# Tuning a nanobody against an ArsR family regulator

The target, an ArsR family transcriptional regulator from Paenibacillaceae: MQEIHEMAEQFKLLGDKTRLTMLALLKERALCVYEIVELLDTSQPNASQHLRKLKDAGLVIETRKGQWIYYSLNVENKPYIHAVLSHIPSLKEKTDQMNNNCCE

The starting binder, a 120-residue nanobody: QVQLVESGGGLVQPGGSLRLSCAASGFTFSDYMMTWVRQAPGKGPEWIAVILNNGPAKRTDSTKGRFTISRDNAKNTLYLQMTSLKPEDTALYYCAKGGPGLRGLDPAYRGPGTQVTVSS

Co-folded model of the target and the binder:
């Protein structure tokens, strides 16, 4: 019963277009909050709210580098989440369009 | 509708300083990151600096620390402080809603720009 409950809570998080898109982008590489906001074309408070939900659920890891915050995918120990994301076509072309100077 | 109006450009001698301003309206300025971009004659757009809604900022290396971005959320205004100006800084400078990943910026997200000319 504990595993079903935990899985159901994680799937609720995936059932949001913004959060699912964030995870799909992070599948390509780690991104800073700046790149995520730009790729989603959304406000910073909206992006931060969704990233906090993903972080609190253990689906992403937040790392500071200087004054910038990086996010990286954290689903290696969650094979059903990994499997869901594997069905999403690659977003590498989108992430390759970013000017990466801003996150160093 | 996003509206951005730059000011503060002009003719300045090498080594001089200018402060550019960008007045913003038509969106919740304090929720968005903002960017300064320049375009010199015969060149593509070049991002200069970006600032997050709460103050953290990053500058392009090509200006070698001479330009500082800042913002005043209470006044809906973005700033670029330029010092030690060189002739190669001559360009149209414009502000944009969003980050530097918006290559070939859509006019709907930027202002018309202010001309900076650095010449003896």
């Amino acid at each position: 019963m504990q595993e079903i409950h935990e899985m159901a809570e994680q799937f609720k998080l995936l059932g949001d277009k913004t959060r699912l898109t964030m995870l799909a982008l992070l599948k390509e590489r780690a991104l800073c909050v700046y790149e995520i906001v730009e790729l989603l074309d959304t406000s910073q408070p909206n992006a931060s709210q969704h990233l906090r939900k993903l972080k609190d659920a253990g689906l992403v890891i937040e790392t500071r580098k200087g004054q910038w915050i990086y996010y990286s995918l954290n689903v290696e120990n969650k094979p059903y989440i990994h499997a869901v994301l594997s069905h999403i076509p690659s977003l590498k072309e989108k992430t390759d369009q970013m000017n990466n100077n801003c996150c160093e | 509708q996003v509206q951005l109006v730059e000011s503060g450009g002009g003719l300045v001698q090498p080594g001089g300083s200018l402060r550019l301003s960008c007045a913003a309206s038509g969106f919740t300025f304090s929720d968005y990151m903002m960017t300064w971009v320049r375009q010199a004659p015969g060149k593509g757009p070049e991002w200069i600096a970006v600032i997050l809604n709460n103050g953290p900022a990053k500058r392009t290396d090509s200006t070698k620390g001479r330009f500082t971005i800042s913002r005043d959320n209470a006044k809906n205004t973005l700033y670029l402080q330029m010092t030690s100006l060189k002739p190669e800084d001559t360009a149209l400078y414009y502000c944009a809603k969003g980050g530097p990943g918006l290559r070939g910026l859509d006019p709907a997200y930027r202002g018309p720009g202010t001309q900076v000319t650095v010449s003896s």

The nanobody's first binding loop, CDR1, lies against target Ser43, Gln44 and Pro45 and reaches the helix carrying Tyr34, Val37 and Glu38. CDR2 shares target Tyr34 and Gln44 and extends to Gln67 and Trp68, while CDR3 rests on the same helix. Numbering runs sequentially along each chain, without an antibody scheme.

Every structure here is computed, and every effect comes from comparing predicted interfaces, with nothing measured. Each variant is built from the best design so far, called the parent.

## The loops around target Gln44 and Glu38

Is D31Y a help, a hindrance, or neither for binding? Neither, the prediction says. Binder Asp31 in CDR1 touches target Pro45 and makes a backbone-to-backbone hydrogen bond with Gln44. Tyrosine keeps both and also leans on target Ser43, though contacts with Gln67 and Tyr34 slip elsewhere. A backbone bond needs no particular side chain, which may explain the tolerance. The parent stays.

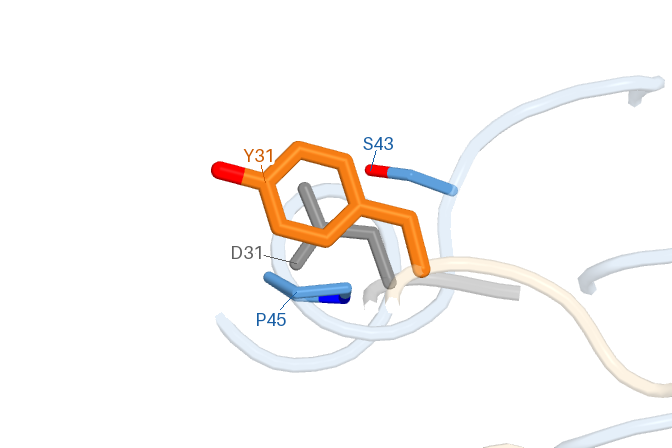
D31Y beside target Ser43 and Pro45, with the old side chain in gray, the new one in orange and target residues in blue. The close-ups each come from a single predicted structure, whose polar contacts are dashed; the text follows the consensus of the predictions, so the two can differ.

Does P56L/G101F reduce affinity? No, predicted affinity rises sharply, and this variant becomes the parent. In CDR2, Leu56 keeps proline's contact with target Gln67 and adds Trp68. In CDR3, Gly101 only grazed target Glu38, whereas Phe101 makes a backbone hydrogen bond to it and packs against Glu38, Met98 and Asn99. Both larger side chains plausibly bury more nonpolar surface, but this variant cannot divide the credit.

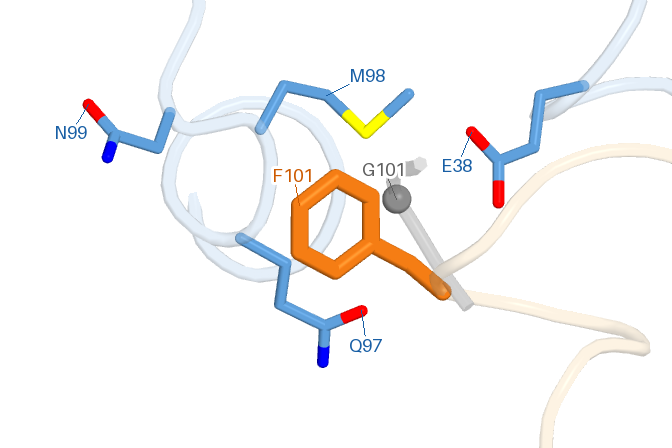
G101F with target Glu38, Gln97, Met98 and Asn99.

How does N53Q stack up against the parent? Far behind it in predicted binding. Binder Asn53 in CDR2 nestles against target Gln44, hydrogen bonding through both backbone and side chain. Glutamine carries the same amide one carbon farther out, perhaps too far for that fit. The complex cannot be modelled with confidence, so its new contacts are unknown.

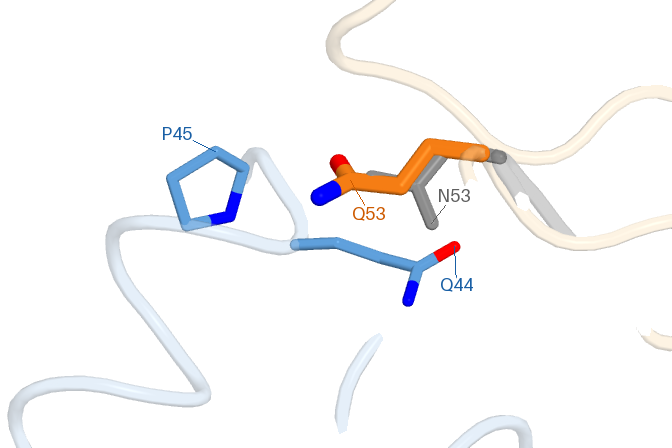
N53Q with target Gln44 and Pro45.

What's the binding outcome of A108K? No meaningful shift is predicted. Neither alanine nor lysine at this CDR3 position keeps steady contact with the target, so the added charge seems to find no partner. Ala108 stays.

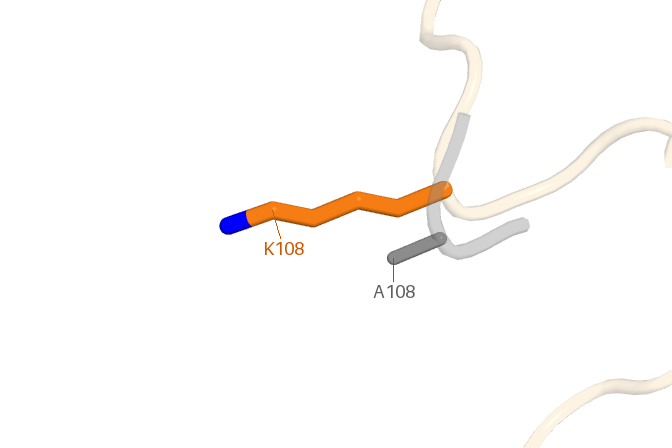
A108K, with no target residue close enough to draw.

Is N53Q/A108K a better binder, a worse one, or equivalent? Much worse, as modelled. The nanobody gets no reliable placement on the target. Since A108K alone changes little and N53Q alone does similar damage, the likely cause is a disturbed fit at target Gln44.

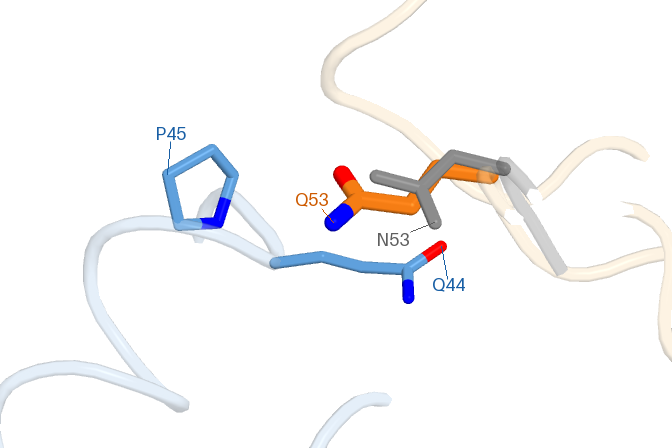
N53Q from the double variant, with target Gln44 and Pro45.

What's the verdict on P100G: help, hindrance, or neither? A predicted help, and it joins the parent. Proline and glycine both merely brush target Glu38, but their CDR3 neighbours gain. Binder Gly99 and Arg103 pick up hydrogen bonds to target Glu38, and binder Leu102 reaches target Gln97, although binder Leu52 and Phe101 lose some packing. Removing proline's rigid ring probably lets the loop settle against the helix.

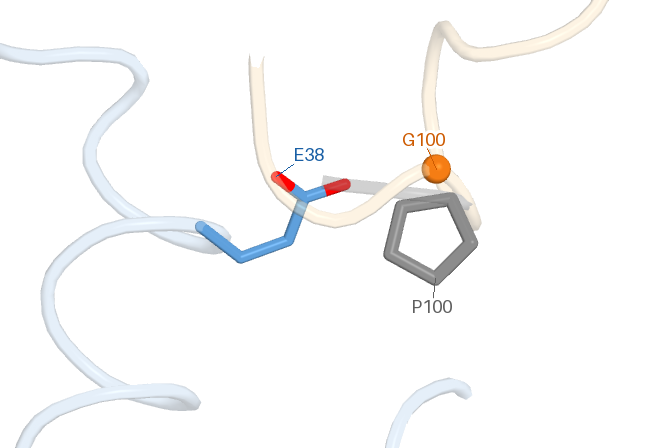
P100G with target Glu38.

Does N53Q/A108K lower affinity in this new parent? Yes, computed affinity falls. This time the contacts can be read: binder Gln53 keeps the packing and backbone bond with target Gln44 but loses asparagine's side-chain hydrogen bond. Binder Lys108 still has no steady partner. That supports the idea that the amide's reach matters at position 53.

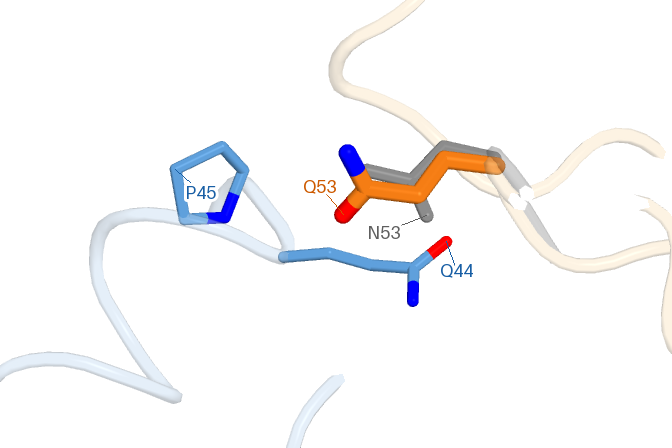
N53Q shown beside target Gln44 and Pro45.

Where does N54D/G104P stand against the parent? Roughly level in predicted binding, so neither substitution is kept. Binder positions 54 in CDR2 and 104 in CDR3 make no lasting target contact before or after. Binder Arg103 and Tyr109 lose contacts at target Glu38 and Asp41, possibly because proline constrains the loop, yet no clear penalty follows.

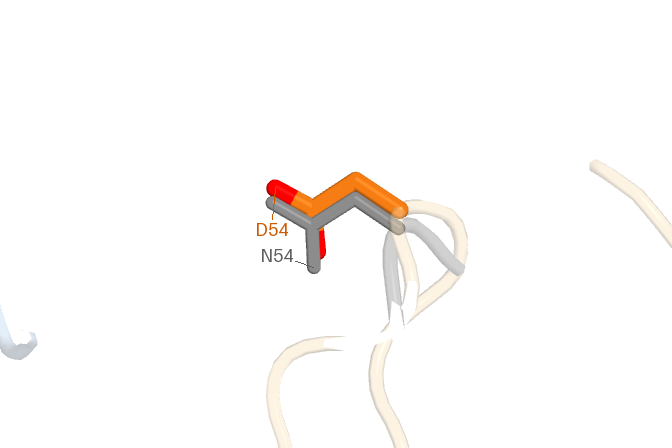
N54D, with no target residue near enough to show.

What does N53T/L56P do to binding? A reduction is predicted. Binder Thr53 makes the same kinds of contact with target Gln44 as asparagine, and binder Pro56 still touches target Gln67 and Trp68. Elsewhere, binder Met33 loses its backbone bond to target Gln44, while CDR2 gains contacts with Tyr34 and Gln67. These mixed changes neither explain the drop nor single out a substitution.

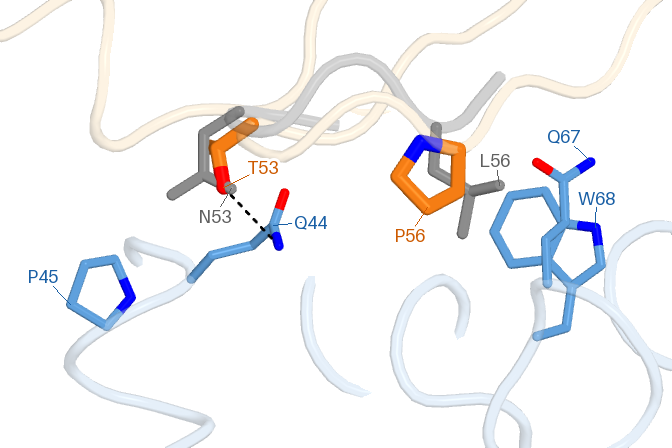
N53T/L56P with target Gln44, Pro45, Gln67 and Trp68.

Does Y32K make a better, worse or equivalent binder? A far worse one, by prediction. Binder Tyr32 in CDR1 lies against target Thr42 and Ser43, and with lysine no dependable arrangement of the complex emerges. A flexible, charged chain is presumably a poor replacement for a broad ring resting on this target loop.

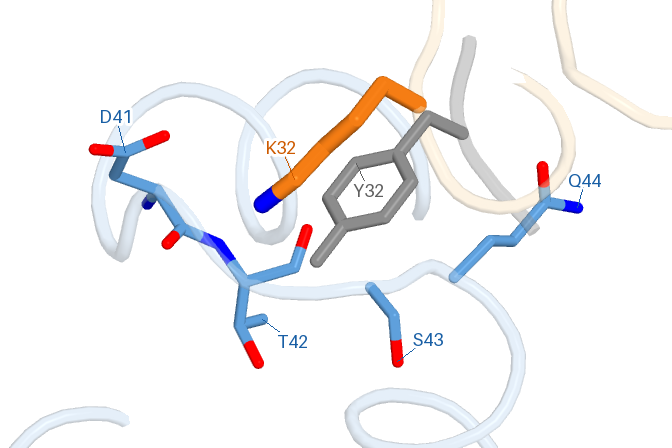
Y32K with target Asp41, Thr42, Ser43 and Gln44.

## The target's Tyr34 helix and the stretch around Met98

Does F101G help binding, hinder it, or neither? It is a large hindrance in the prediction. Glycine preserves the backbone bond to target Glu38 but gives up the ring's packing against target Met98 and Asn101. Binder Arg103 and Tyr109 also lose hydrogen bonds. This reversal isolates position 101 and suggests that its side chain both covers target surface and steadies CDR3.

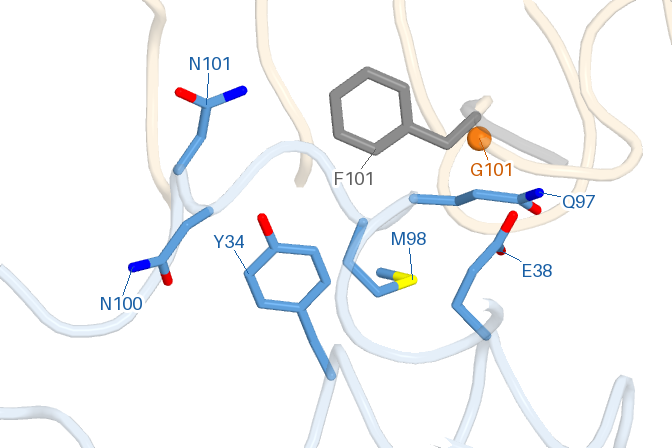
F101G with target residues including Tyr34, Glu38, Met98 and Asn101.

Does F101L/L102R weaken affinity? No, predicted affinity seems steady, and the parent stays. Binder Phe101 and Leu102 both make backbone bonds to target Glu38, and between them cover Leu39, Gln97 and Met98. In the variant, Leu101 has no stable contact and Arg102 only skims target Glu38 and Gln97. The contacts do not explain why so much loss costs so little.

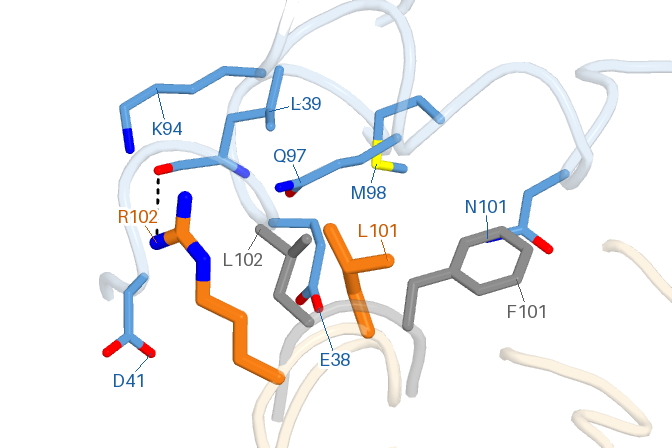
F101L/L102R with target residues including Glu38, Leu39, Asp41, Gln97 and Met98.

How does V50M compare with the parent? It comes out ahead in modelled binding and is carried forward. Valine and methionine at this CDR2 position both touch target Tyr34, but binder Lys58 now joins in on that ring, and binder Phe101 regains packing against target Glu38. The longer, more pliable methionine may fit the aromatic surface better.

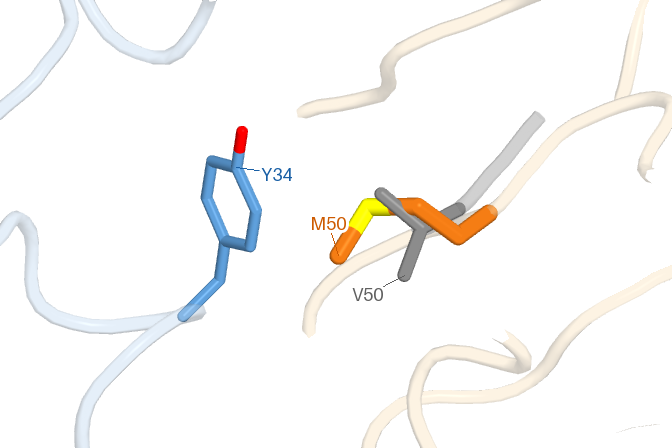
V50M with target Tyr34.

What happens to binding with L102E? A large reduction is predicted. Binder Leu102 sits among target Glu38, Leu39, Gln97 and Met98, whereas glutamate hardly reaches Gln97. Binder positions 101 and 102 both lose their backbone bonds to target Glu38. Repulsion from that acidic residue is a reasonable inference, especially as positively charged arginine is tolerated here alongside F101L.

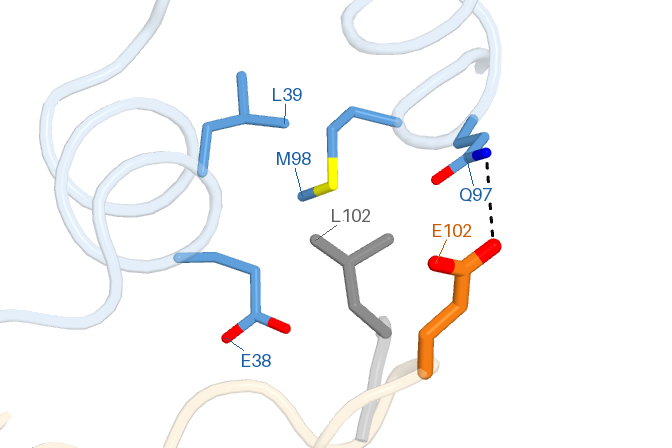
L102E with target Glu38, Leu39, Gln97 and Met98.

## CDR1 and CDR2 at target Pro45 and Trp68

How should we rate D31E: better, worse, or equivalent? Equivalent in computed binding, so Asp31 stays. Glutamate keeps the charge, the backbone bond with target Gln44 and the contact with Pro45. Binder Met50 also reaches target Trp68, without evident benefit.

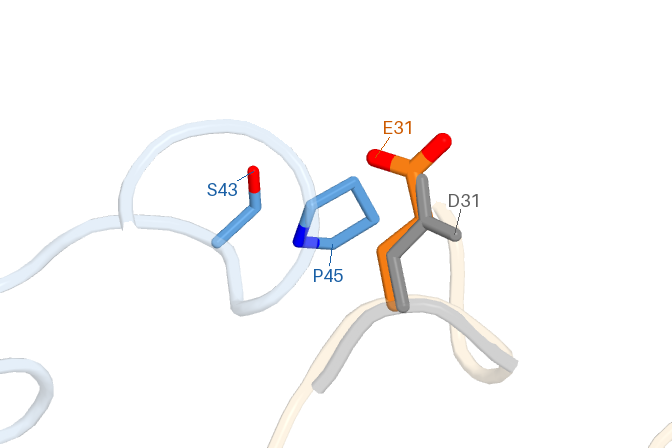
D31E with target Ser43 and Pro45.

Would D31L/L56D be a help, a hindrance, or neither? A major hindrance to predicted binding. In the parent, Asp31 touches target Pro45 and Leu56 lies against target Gln67 and Trp68, but the variant's position on the target is too uncertain to read. Because position 31 accepts tyrosine and glutamate, suspicion falls on placing a charged aspartate against the tryptophan, though neither substitution is tested alone.

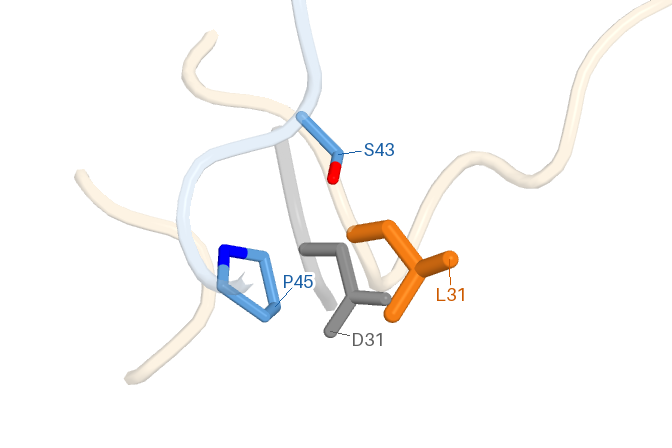
D31L with target Ser43 and Pro45.

Does K58H cost the binder affinity? Yes, affinity is expected to decrease. Lysine and histidine at this CDR2 position both contact target Tyr34 and Trp68, so the contacts alone give no explanation. Lysine's long chain and positive charge may suit those aromatic rings better than a shorter, mostly neutral histidine.

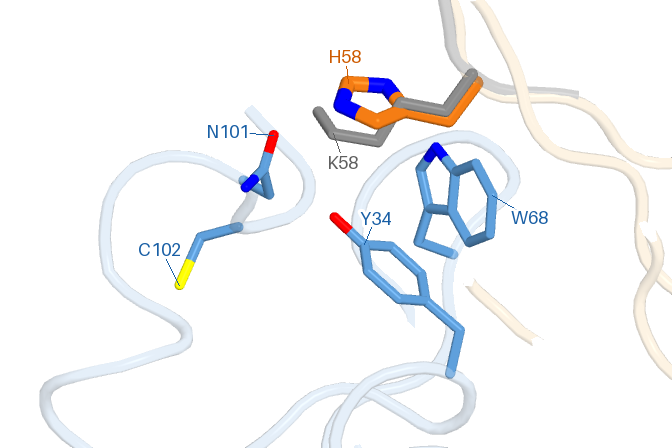
K58H with target Tyr34, Trp68, Asn101 and Cys102.

How does D31F/N53H measure up to the parent? Behind it in predicted binding. Binder Phe31 keeps aspartate's contacts and adds target Ser43, much as tyrosine does. Binder His53 loses the side-chain hydrogen bond to target Gln44, and binder Met33 loses its backbone bond there too. Position 53 is the likelier cause, although the pair leaves that unproven.

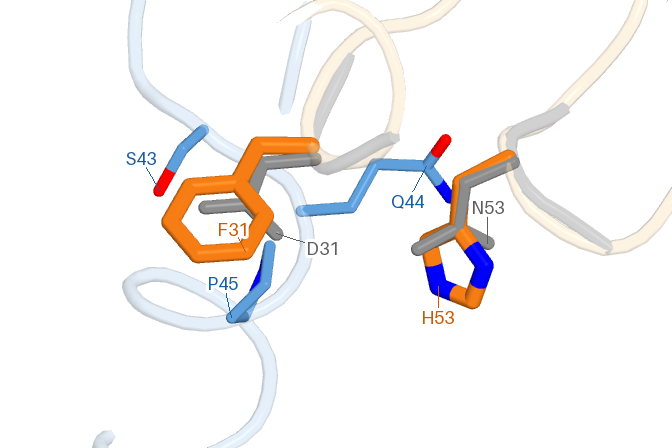
D31F/N53H with target Ser43, Gln44 and Pro45.

## The whole interface

The best design carries V50M/P56L/P100G/G101F. It is predicted to bind far better than the starting nanobody, and its interface is modelled with confidence.

Its sequence: QVQLVESGGGLVQPGGSLRLSCAASGFTFSDYMMTWVRQAPGKGPEWIAMILNNGLAKRTDSTKGRFTISRDNAKNTLYLQMTSLKPEDTALYYCAKGGGFLRGLDPAYRGPGTQVTVSS

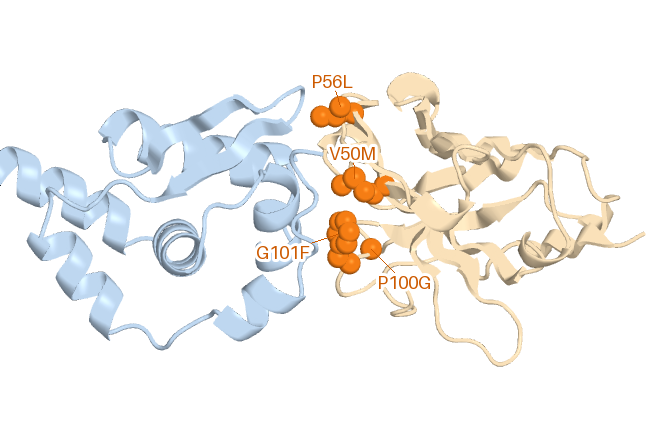
The final complex, with the target in pale blue, the binder in pale orange and side chains that differ from the start as orange spheres.

Around target Gln44, the predictions favor a close polar fit. Binder Asn53 supplies a short amide, and every variant replacing it with glutamine, threonine or histidine falls behind. Binder Asp31 and Met33 add backbone bonds, with position 31 tolerating other side chains, while position 32 strongly prefers tyrosine to lysine.

Around target Tyr34 and Trp68, they favor side chains with nonpolar reach: binder Met50, Lys58 and probably Leu56. Histidine at 58 is best avoided, as is, less certainly, aspartate at 56.

At acidic target Glu38 and Asp41 and nearby Met98, they favor a CDR3 with flexible glycine at 100, bulky side chains such as Phe101 and Leu102, and polar partners in Arg103, which forms salt bridges to both acids, and Tyr109. Substitutions tried at binder positions 54, 104 and 108 offer no predicted gain. The changes to avoid in this loop are stripping the side chain from 101 and putting a negative charge at 102.